Target, the UPF0125 protein MEALZ_1990 from Pseudomonadota: MAEKFIRVEVAYAKPEQQVILNASVPEGATVEEAIIKSGVLTRFPEIDLSQAKVGIFSSACKLDRVLKEFDRIEIYRPLLHDPKESRRNKAAKE

Starting antibody Fv: VH: EVQLLESGGGLVQPGGSLRLSCAASGFTFNNFAMTWVRQAPGKGLEWVSSIFPIGGNTYYADSVKGRFTISRDNSKNTLYLQMNSLRAEDTAVYYCAKELVQDVEDELFGLWGRGTLVTVSS VL: DIQMTQSPSSLSASVGDRVTITCRASQSVSSGLNWYQQKPGKAPKLLIYAASNLLSGVPSRFSGSGSGTDFTLTISSLQPEDFATYYCQQDNGRSSTFGQGTKLEIK

Here is the predicted structure of the unmutated complex.
Amino acid sequence: MAEKFIRVEVAYAKPEQQVILNASVPEGATVEEAIIKSGVLTRFPEIDLSQAKVGIFSSACKLDRVLKEFDRIEIYRPLLHDPKESRRNKAAKE
Amino acid sequence: EVQLLESGGGLVQPGGSLRLSCAASGFTFNNFAMTWVRQAPGKGLEWVSSIFPIGGNTYYADSVKGRFTISRDNSKNTLYLQMNSLRAEDTAVYYCAKELVQDVEDELFGLWGRGTLVTVSS
Amino acid sequence: DIQMTQSPSSLSASVGDRVTITCRASQSVSSGLNWYQQKPGKAPKLLIYAASNLLSGVPSRFSGSGSGTDFTLTISSLQPEDFATYYCQQDNGRSSTFGQGTKLEIK
């Protein structure tokens, strides 16, 4: 008797690039569980999951939403003016 | 520096209770599932319980279900294990661990604490 | 529930030997098969994740292979610091199961 797994994707978009990670999770897993296990938060430590906006196929959803196989979870970067990021971007151009 | 530090172990009689704590620092605690793993003296590793950070989903080994309760306080970066109805077979070193992730190298090496000893004995 | 069975349960070997430890799962596993090293009095240390990926900083003499139900950890040329207990672990994203361990001792 085999435990059934599904495959999903977790996407995080930066202004210049989208990153898509795969996750293999048990059937019945939630959006939060897949995000945690995908490694996206290790790769992008600037994401705070408690404040993040998420969706599936461009529709907003909650972290407790149950996944279907081949769902793509999208983590949205908040669009905020950040003086620290502005200084860094300016320094990079010089 | 990334650290996990367990506390709350000690000697307790069968049927008694203990509450373990694990203080976390050096990483975004709210972004990770946390787990308890135990090791009886001279024995192998046994997964005990895991908890997810935001939705709070919890999972337990059959050996502890109904007796142990995992919880976390994200504002204090602290993981807890409430252990009730303790038995001699619960005697072990209890490790706090950050769960591994898929698809990326986890540079934190599946971070584990140093462990805290729980002894259940008359 | 998935059960993980390691063999052998203990092994004596000499420095320079090639050592192989196996792990069998009670059902096919997808990707969460990991290998740990544990020395007395210390917490386990991850060596290999996802069956075959060597963690940065782990010596290249360690390797992992296998798929489905059968997995192998190999040390190609044993060094003095490799004498330890080794565990495989299946992690399904919610819970995990460890093998019973393999104690590797100096001959």
């Amino acid at each position: 008797m085999a435990e059934k797994f599904i495959r999903v994707e977790v996407a995080y978009a930066k202004p210049e690039q989208q990153v898509i990670l795969n996750a293999s999770v048990p059937e019945g897993a939630t959006v939060e569980e897949a995000i945690i296990k995908s490694g996206v938060l290790t790769r992008f430590p600037e994401i705070d999951l408690s404040q993040a906006k998420v969706g599936i196929f461009s529709s907003a959803c909650k972290l407790d939403r149950v996944l279907k196989e081949f769902d793509r979870i999208e983590i949205y970067r908040p669009l905020l003016h950040d003086p620290k990021e502005s200084r860094r971007n300016k320094a990079a151009k010089e | 520096e990334v650290q996990l530090l367990e506390s709350g172990g000690g000697l307790v009689q069968p049927g008694g209770s203990l509450r373990l704590s694990c203080a976390a620092s050096g990483f975004t605690f709210n972004n990770f599932a946390m787990t308890w793993v135990r090791q009886a003296p001279g024995k192998g590793l046994e997964w005990v319980s895991s908890i997810f950070p935001i939705g709070g989903n919890t999972y337990y080994a059959d050996s502890v279900k109904g007796r142990f309760t995992i919880s976390r306080d994200n504002s204090k970066n602290t993981l807890y294990l409430q252990m009730n109805s303790l038995r001699a077979e619960d005697t072990a070193v209890y490790y706090c661990a950050k769960e591994l992730v898929q698809d990326v190298e986890d540079e934190l090496f599946g971070l584990w604490g140093r462990g805290t000893l729980v002894t259940v004995s008359s | 529930d998935i059960q993980m069975t390691q063999s052998p349960s203990s092994l004596s070997a000499s420095v320079g030997d090639r050592v192989t430890i196996t792990c069998r799962a009670s059902q096919s596993v997808s990707s969460g098969l990991n290998w740990y090293q544990q020395k007395p009095g210390k917490a386990p240390k991850l060596l290999i994740y996802a069956a075959s990926n060597l963690l940065s900083g782990v010596p290249s003499r360690f390797s992992g292979s296998g798929s489905g139900t059968d997995f192998t950890l190999t040390i190609s040329s044993l060094q003095p610091e490799d004498f330890a207990t080794y565990y495989c672990q299946q992690d399904n994203g919610r819970s995990s199961t460890f093998g019973q361990g393999t104690k590797l001792e100096i001959k």

All structures and binding outcomes described here were computed, and none was measured in an assay. Residues are numbered sequentially along each chain, and those not marked heavy-chain or light-chain belong to the target.

In the starting model, the site centred on the target helix bearing Glu32, Glu33, Ile36 and Lys37. The second heavy-chain loop (CDR-H2) covered the two glutamates and Ile36, while CDR-H3 met Ser24, Lys37 and Gly39. The light chain reached Ala2, Glu3, Phe5 and Pro26, and also contacted Glu33 and Lys37. Each mutant was built on, and compared with, the best design so far, termed the baseline.

Heavy-chain Q102R was predicted to diminish binding and was discarded. The glutamine, in CDR-H3, had hydrogen-bonded to the Ser24 backbone and lain against Lys37, with which it also shared a backbone hydrogen bond. Arginine gave up these contacts for a bond to Thr42, and heavy-chain Phe32 lost its contact with that threonine. The longer, positive side chain probably fitted poorly beside Lys37.

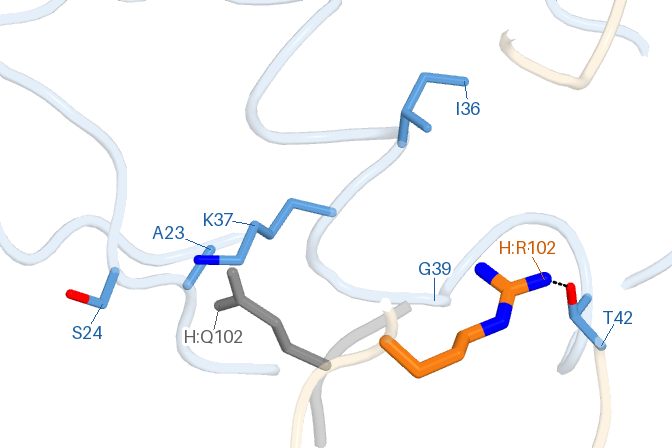
Heavy-chain Q102R near Ser24, Lys37 and Thr42, with the old side chain gray, the new one orange and target residues blue. Here and below, any dashes link polar atoms that lie close in one sampled model; only those that persist from model to model count as bonds in the text.

For heavy-chain G55T, the predicted effect was positive, and the mutant became the baseline. Glycine at this CDR-H2 position had offered only a backbone hydrogen bond to Glu32. Threonine kept it, added a second through its hydroxyl, and rested against Glu32, Leu63 and Asp64. These additions apparently outweighed nearby losses, including the bond from heavy-chain Asn57 to Glu33.

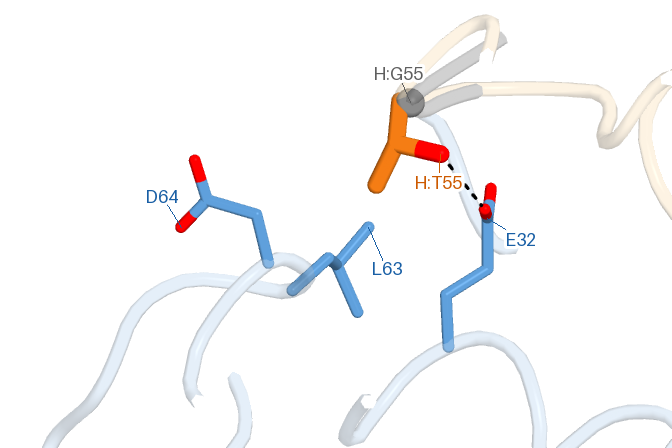
Heavy-chain G55T beside Glu32, Leu63 and Asp64.

Heavy-chain D106S had a negative predicted effect and was not retained. The CDR-H3 aspartate had leaned on Thr42, which the smaller serine scarcely reached, suggesting that side-chain size mattered here.

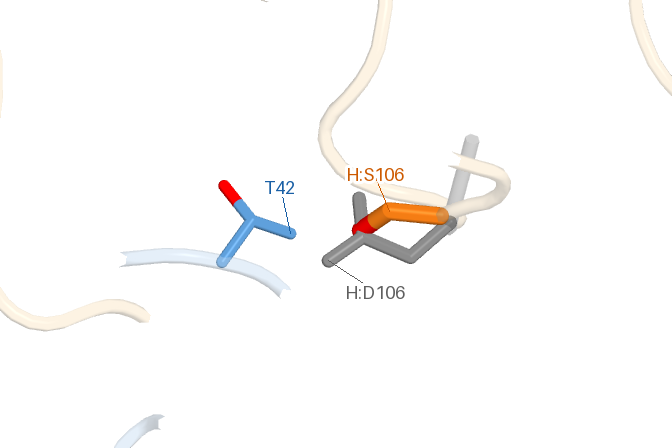
Heavy-chain D106S with Thr42.

Light-chain N92L/R94Y was predicted to boost binding, and both CDR-L3 mutations were carried forward. Leucine lost the asparagine's hydrogen bond to Glu3 but set a nonpolar surface against Phe5 and Ser24. Arginine had made a salt bridge with Glu33 and a bond to the Gly28 backbone; tyrosine instead lay against Pro26 and Glu33 and hydrogen-bonded to the latter. Heavy-chain Asn57 regained its bond to Glu33, and heavy-chain Glu99 formed a salt bridge with Lys37. Better coverage of the nonpolar Phe5 and Pro26 patch was a plausible cause, although neither mutation was tested alone.

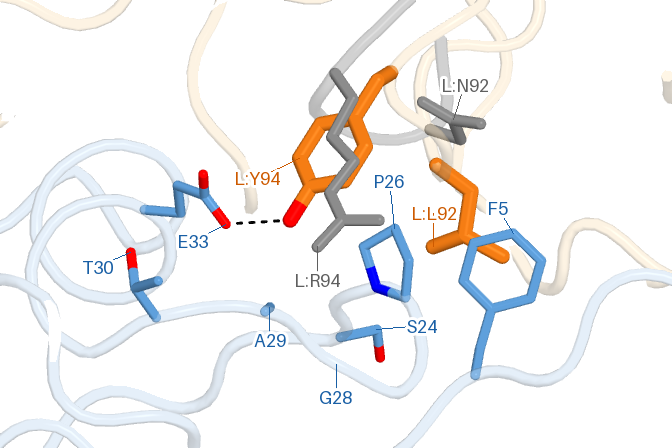
Light-chain N92L/R94Y among Phe5, Ser24, Pro26, Gly28 and Glu33.

With heavy-chain P53W/V101Q, the predicted effect was strongly negative, and the pair was dropped. The proline had sat against Glu32 and Ile36, and the valine against Gly39. The mutant could not be placed reliably on the target, so no new contacts could be assigned. Either larger side chain may have crowded the interface, or losing proline may have reshaped CDR-H2.

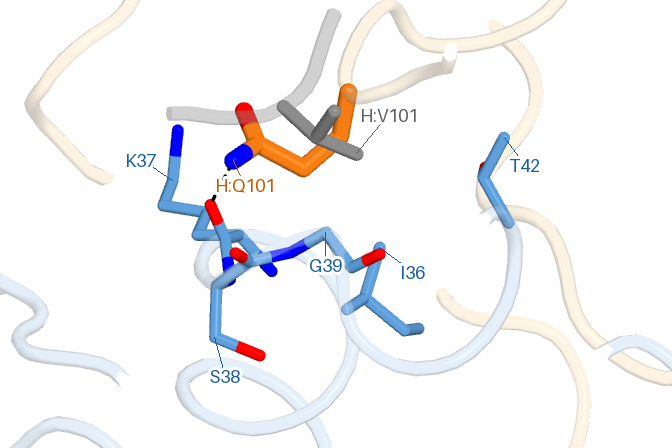
Heavy-chain V101Q near Ile36, Lys37, Ser38, Gly39 and Thr42.

Heavy-chain F109Y left predicted binding essentially unchanged and was not adopted. Neither aromatic residue, near the end of CDR-H3, made lasting contact with the target, so the added hydroxyl presumably had little to contribute.

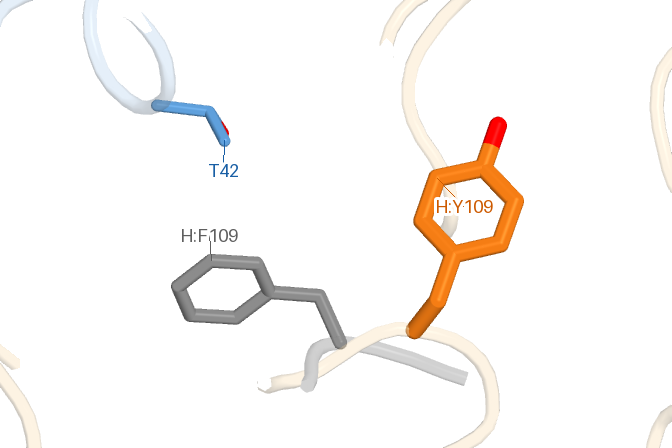
Heavy-chain F109Y, with Thr42 drawn.

Heavy-chain Y59A was predicted to diminish binding, so the tyrosine stayed. It had both touched and hydrogen-bonded to Glu33, whereas alanine made no consistent contact. Heavy-chain Asn57 and light-chain Tyr94 also lost their bonds to Glu33, the latter turning to the Glu27 backbone. The heavy-chain tyrosine thus appeared to organise a group of donors from both chains around one carboxylate.

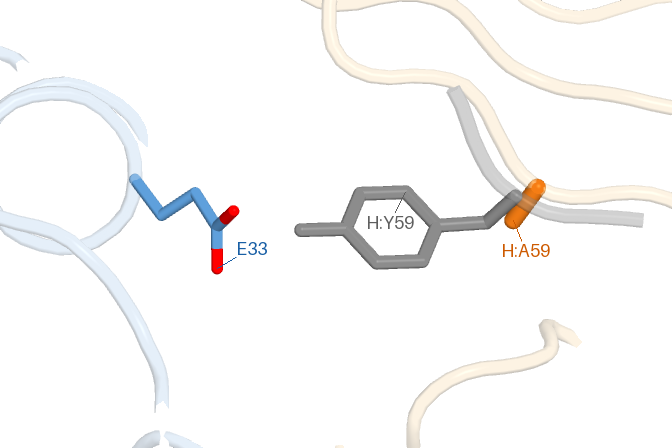
Heavy-chain Y59A beside Glu33.

The predicted effect of light-chain D91A was neutral, and the baseline stood. Although the aspartate had formed a salt bridge with Lys37 in the starting model, in the baseline it held that lysine through its backbone. Alanine preserved this bond, and heavy-chain Leu100 added another backbone bond to Lys37, which may explain why the carboxylate was dispensable.

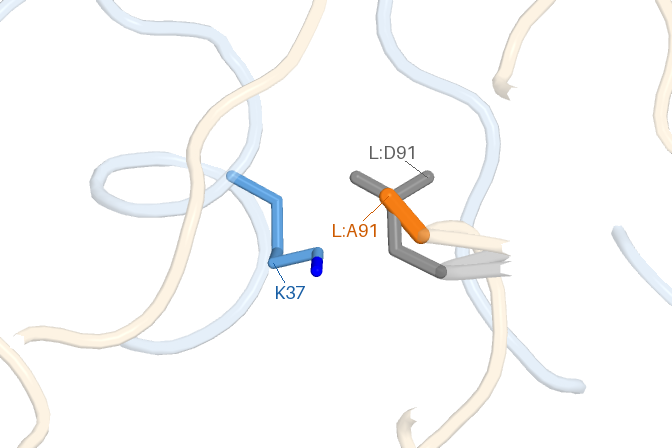
Light-chain D91A beside Lys37.

Combining heavy-chain V104T with light-chain G93N gave a negative predicted effect, and neither was kept. Valine had rested on Gly39 and Thr42, but the more polar threonine found no stable contact. Asparagine, replacing a glycine that only grazed the target, bonded to Glu3 and met Phe5 and Pro26. Heavy-chain Asp103 and Glu105 also gained salt bridges with Arg43. Given these gains, the contacts did not readily explain the decline, and neither mutation could be singled out.

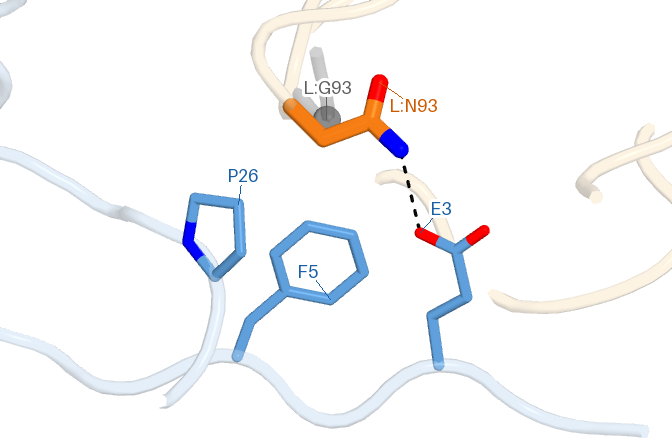
Light-chain G93N with Glu3, Phe5 and Pro26.

Heavy-chain F52R/F109Y was predicted to diminish binding sharply and was rejected. Heavy-chain Phe52 had covered Glu33 and Ile36, and the mutant yielded no trustworthy binding orientation. Because F109Y alone had been neutral, F52R was the likely cause. Despite the neighbouring glutamates, a flexible cation seemed a poor substitute for a ring against nonpolar Ile36.

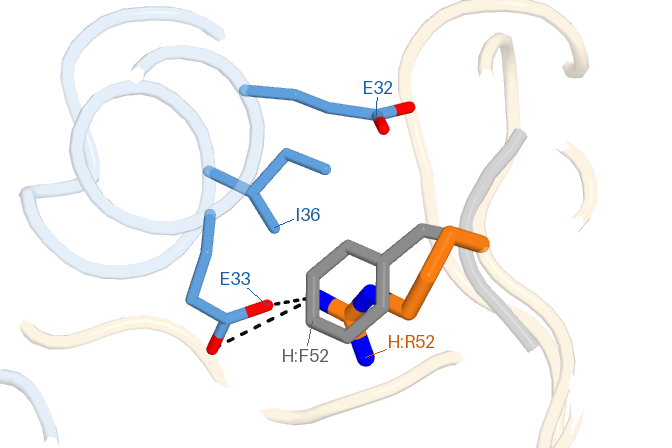
Heavy-chain F52R near Glu32, Glu33 and Ile36.

For heavy-chain E99T, the predicted effect was strongly negative, and the glutamate was retained. It had formed a salt bridge with Lys37 from the base of CDR-H3, which a short, neutral threonine could not reproduce. The mutant's position on the target was uncertain, so the lost charge pair and a change in loop shape both remained possible causes.

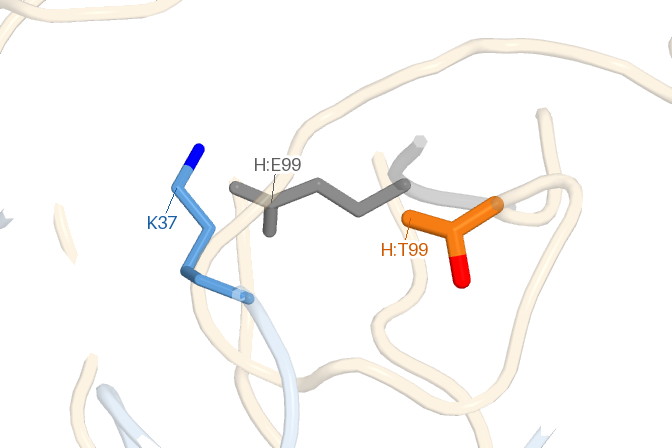
Heavy-chain E99T beside Lys37, with the mutant laid onto the earlier design's pose.

Heavy-chain D103N was predicted to boost binding and entered the baseline. Aspartate had only brushed Asn22, whereas asparagine lay against Leu21 and hydrogen-bonded to the backbones of Asn22 and Ser38. The two side chains are similar in size, but the amide can donate hydrogen bonds to backbone carbonyls and is easier to bury beside a leucine, which probably accounted for the gain.

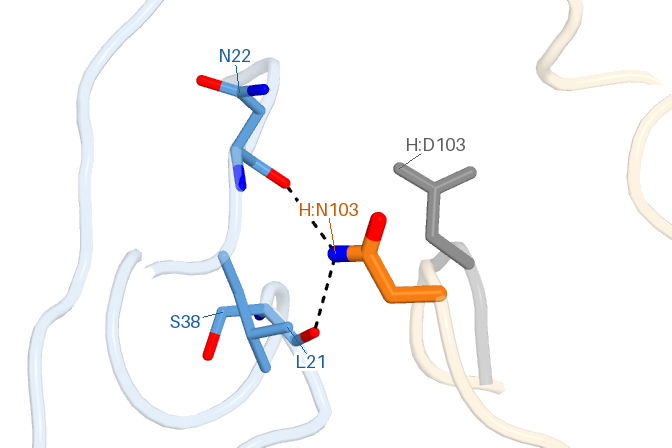
Heavy-chain D103N among Leu21, Asn22 and Ser38.

Heavy-chain I54N made no appreciable difference to predicted binding and was not taken up. Asparagine kept the isoleucine's backbone bond to Glu32 and its contacts with Glu32, Ser50 and Leu63. It lost Leu49 but added a side-chain bond to Glu32, an exchange that seemed roughly even.

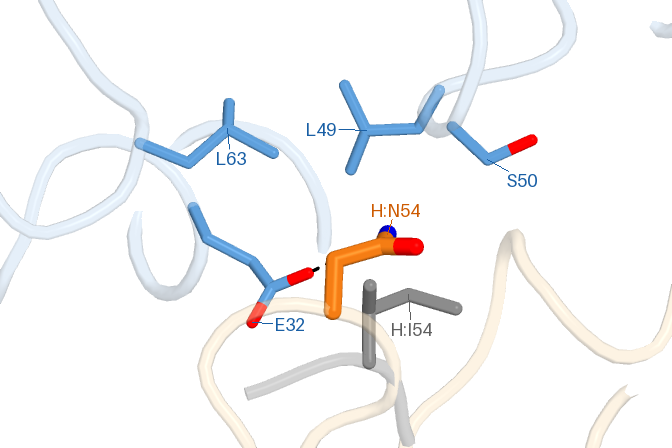
Heavy-chain I54N with Glu32, Leu49, Ser50 and Leu63.

When heavy-chain I54N was paired with light-chain G93S, the predicted effect was again neutral, and the baseline was unchanged. Asparagine made the same exchange as before. Serine settled against Phe5, where glycine had only skimmed Glu3, Phe5, Pro26 and Lys37.

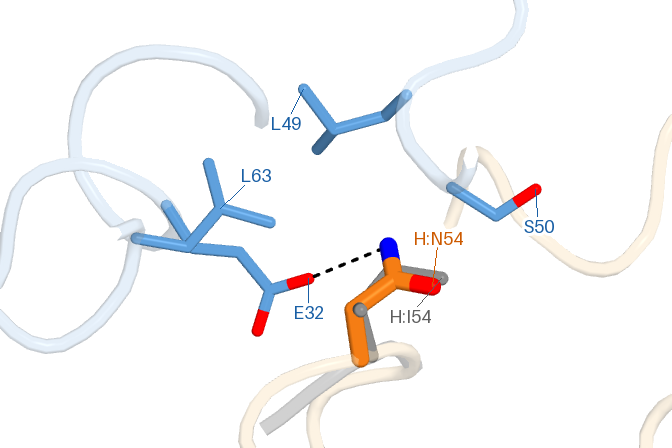
Heavy-chain I54N in the double mutant, with Glu32, Leu49, Ser50 and Leu63.

Light-chain G93S alone was predicted neither to boost nor to diminish binding, and was set aside. Its contact with Phe5 recurred but apparently added little. The neutral result for the preceding pair was therefore unlikely to have concealed opposing effects.

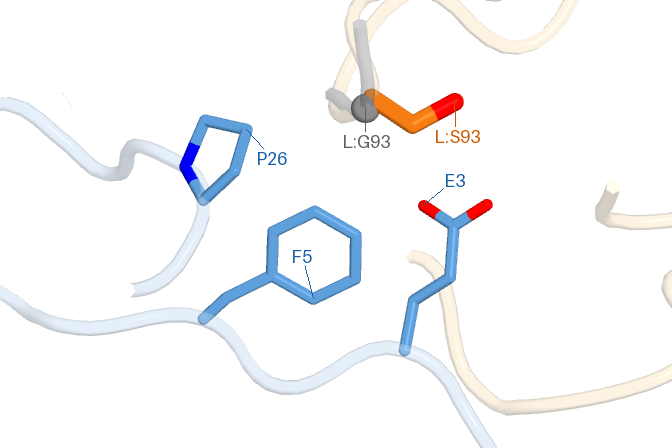
Light-chain G93S near Glu3, Phe5 and Pro26.

Heavy-chain D106G had a negative predicted effect and was discarded. The contact with Thr42 disappeared, heavy-chain Val101 left Gly39, and heavy-chain Gln102 lost its bond to Ser24. Together with the earlier serine mutant, this suggested that aspartate helped to seat CDR-H3 against Thr42 in a way that smaller residues could not. Glycine may also have loosened the loop.

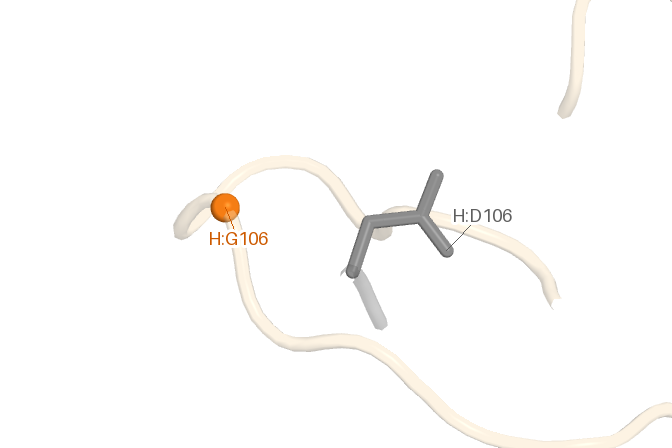
Heavy-chain D106G, with the old binder laid onto the new pose and no target residue close enough to draw.

The best design overall combined heavy-chain G55T/D103N with light-chain N92L/R94Y. Its predicted binding was far better than that of the starting Fv, and its interface was modelled with confidence.

Final sequence: VH: EVQLLESGGGLVQPGGSLRLSCAASGFTFNNFAMTWVRQAPGKGLEWVSSIFPITGNTYYADSVKGRFTISRDNSKNTLYLQMNSLRAEDTAVYYCAKELVQNVEDELFGLWGRGTLVTVSS VL: DIQMTQSPSSLSASVGDRVTITCRASQSVSSGLNWYQQKPGKAPKLLIYAASNLLSGVPSRFSGSGSGTDFTLTISSLQPEDFATYYCQQDLGYSSTFGQGTKLEIK

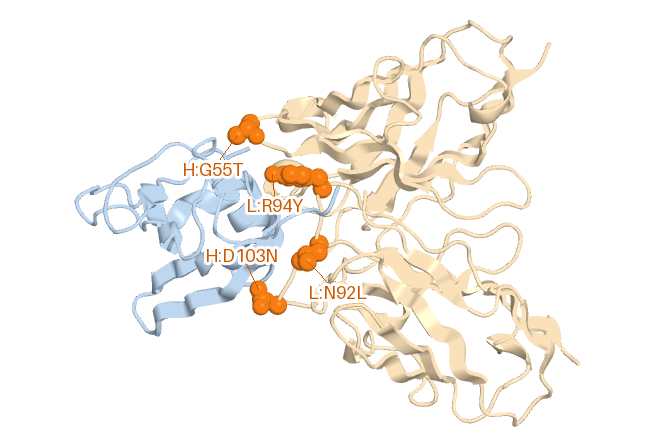
The final complex, with the target pale blue, the binder pale orange and side chains that differ from the start as orange spheres.

Overall, the predictions favored neutral hydrogen-bond donors around the target's acidic pair: heavy-chain Thr55 at Glu32, and heavy-chain Asn57, heavy-chain Tyr59 and light-chain Tyr94 at Glu33. They also favored nonpolar cover, supplied by heavy-chain Phe52 and Pro53 over Ile36, and jointly by light-chain Leu92 and Tyr94 over Phe5 and Pro26. In CDR-H3, the preferred residues were amides at heavy-chain positions 102 and 103, which bonded to the target backbone, and aspartate at heavy-chain position 106. Glutamate was strongly preferred to threonine at heavy-chain position 99, although its salt bridge with Lys37 was not a steady feature and was absent from the final model.

Heavy-chain positions 54 and 109 and light-chain position 91 tolerated the mutations tried, as did light-chain position 93 with serine. The predictions argued against arginine at heavy-chain positions 52 and 102, smaller side chains at heavy-chain positions 59, 99 and 106, joint enlargement of heavy-chain positions 53 and 101, and the pairing of heavy-chain V104T with light-chain G93N.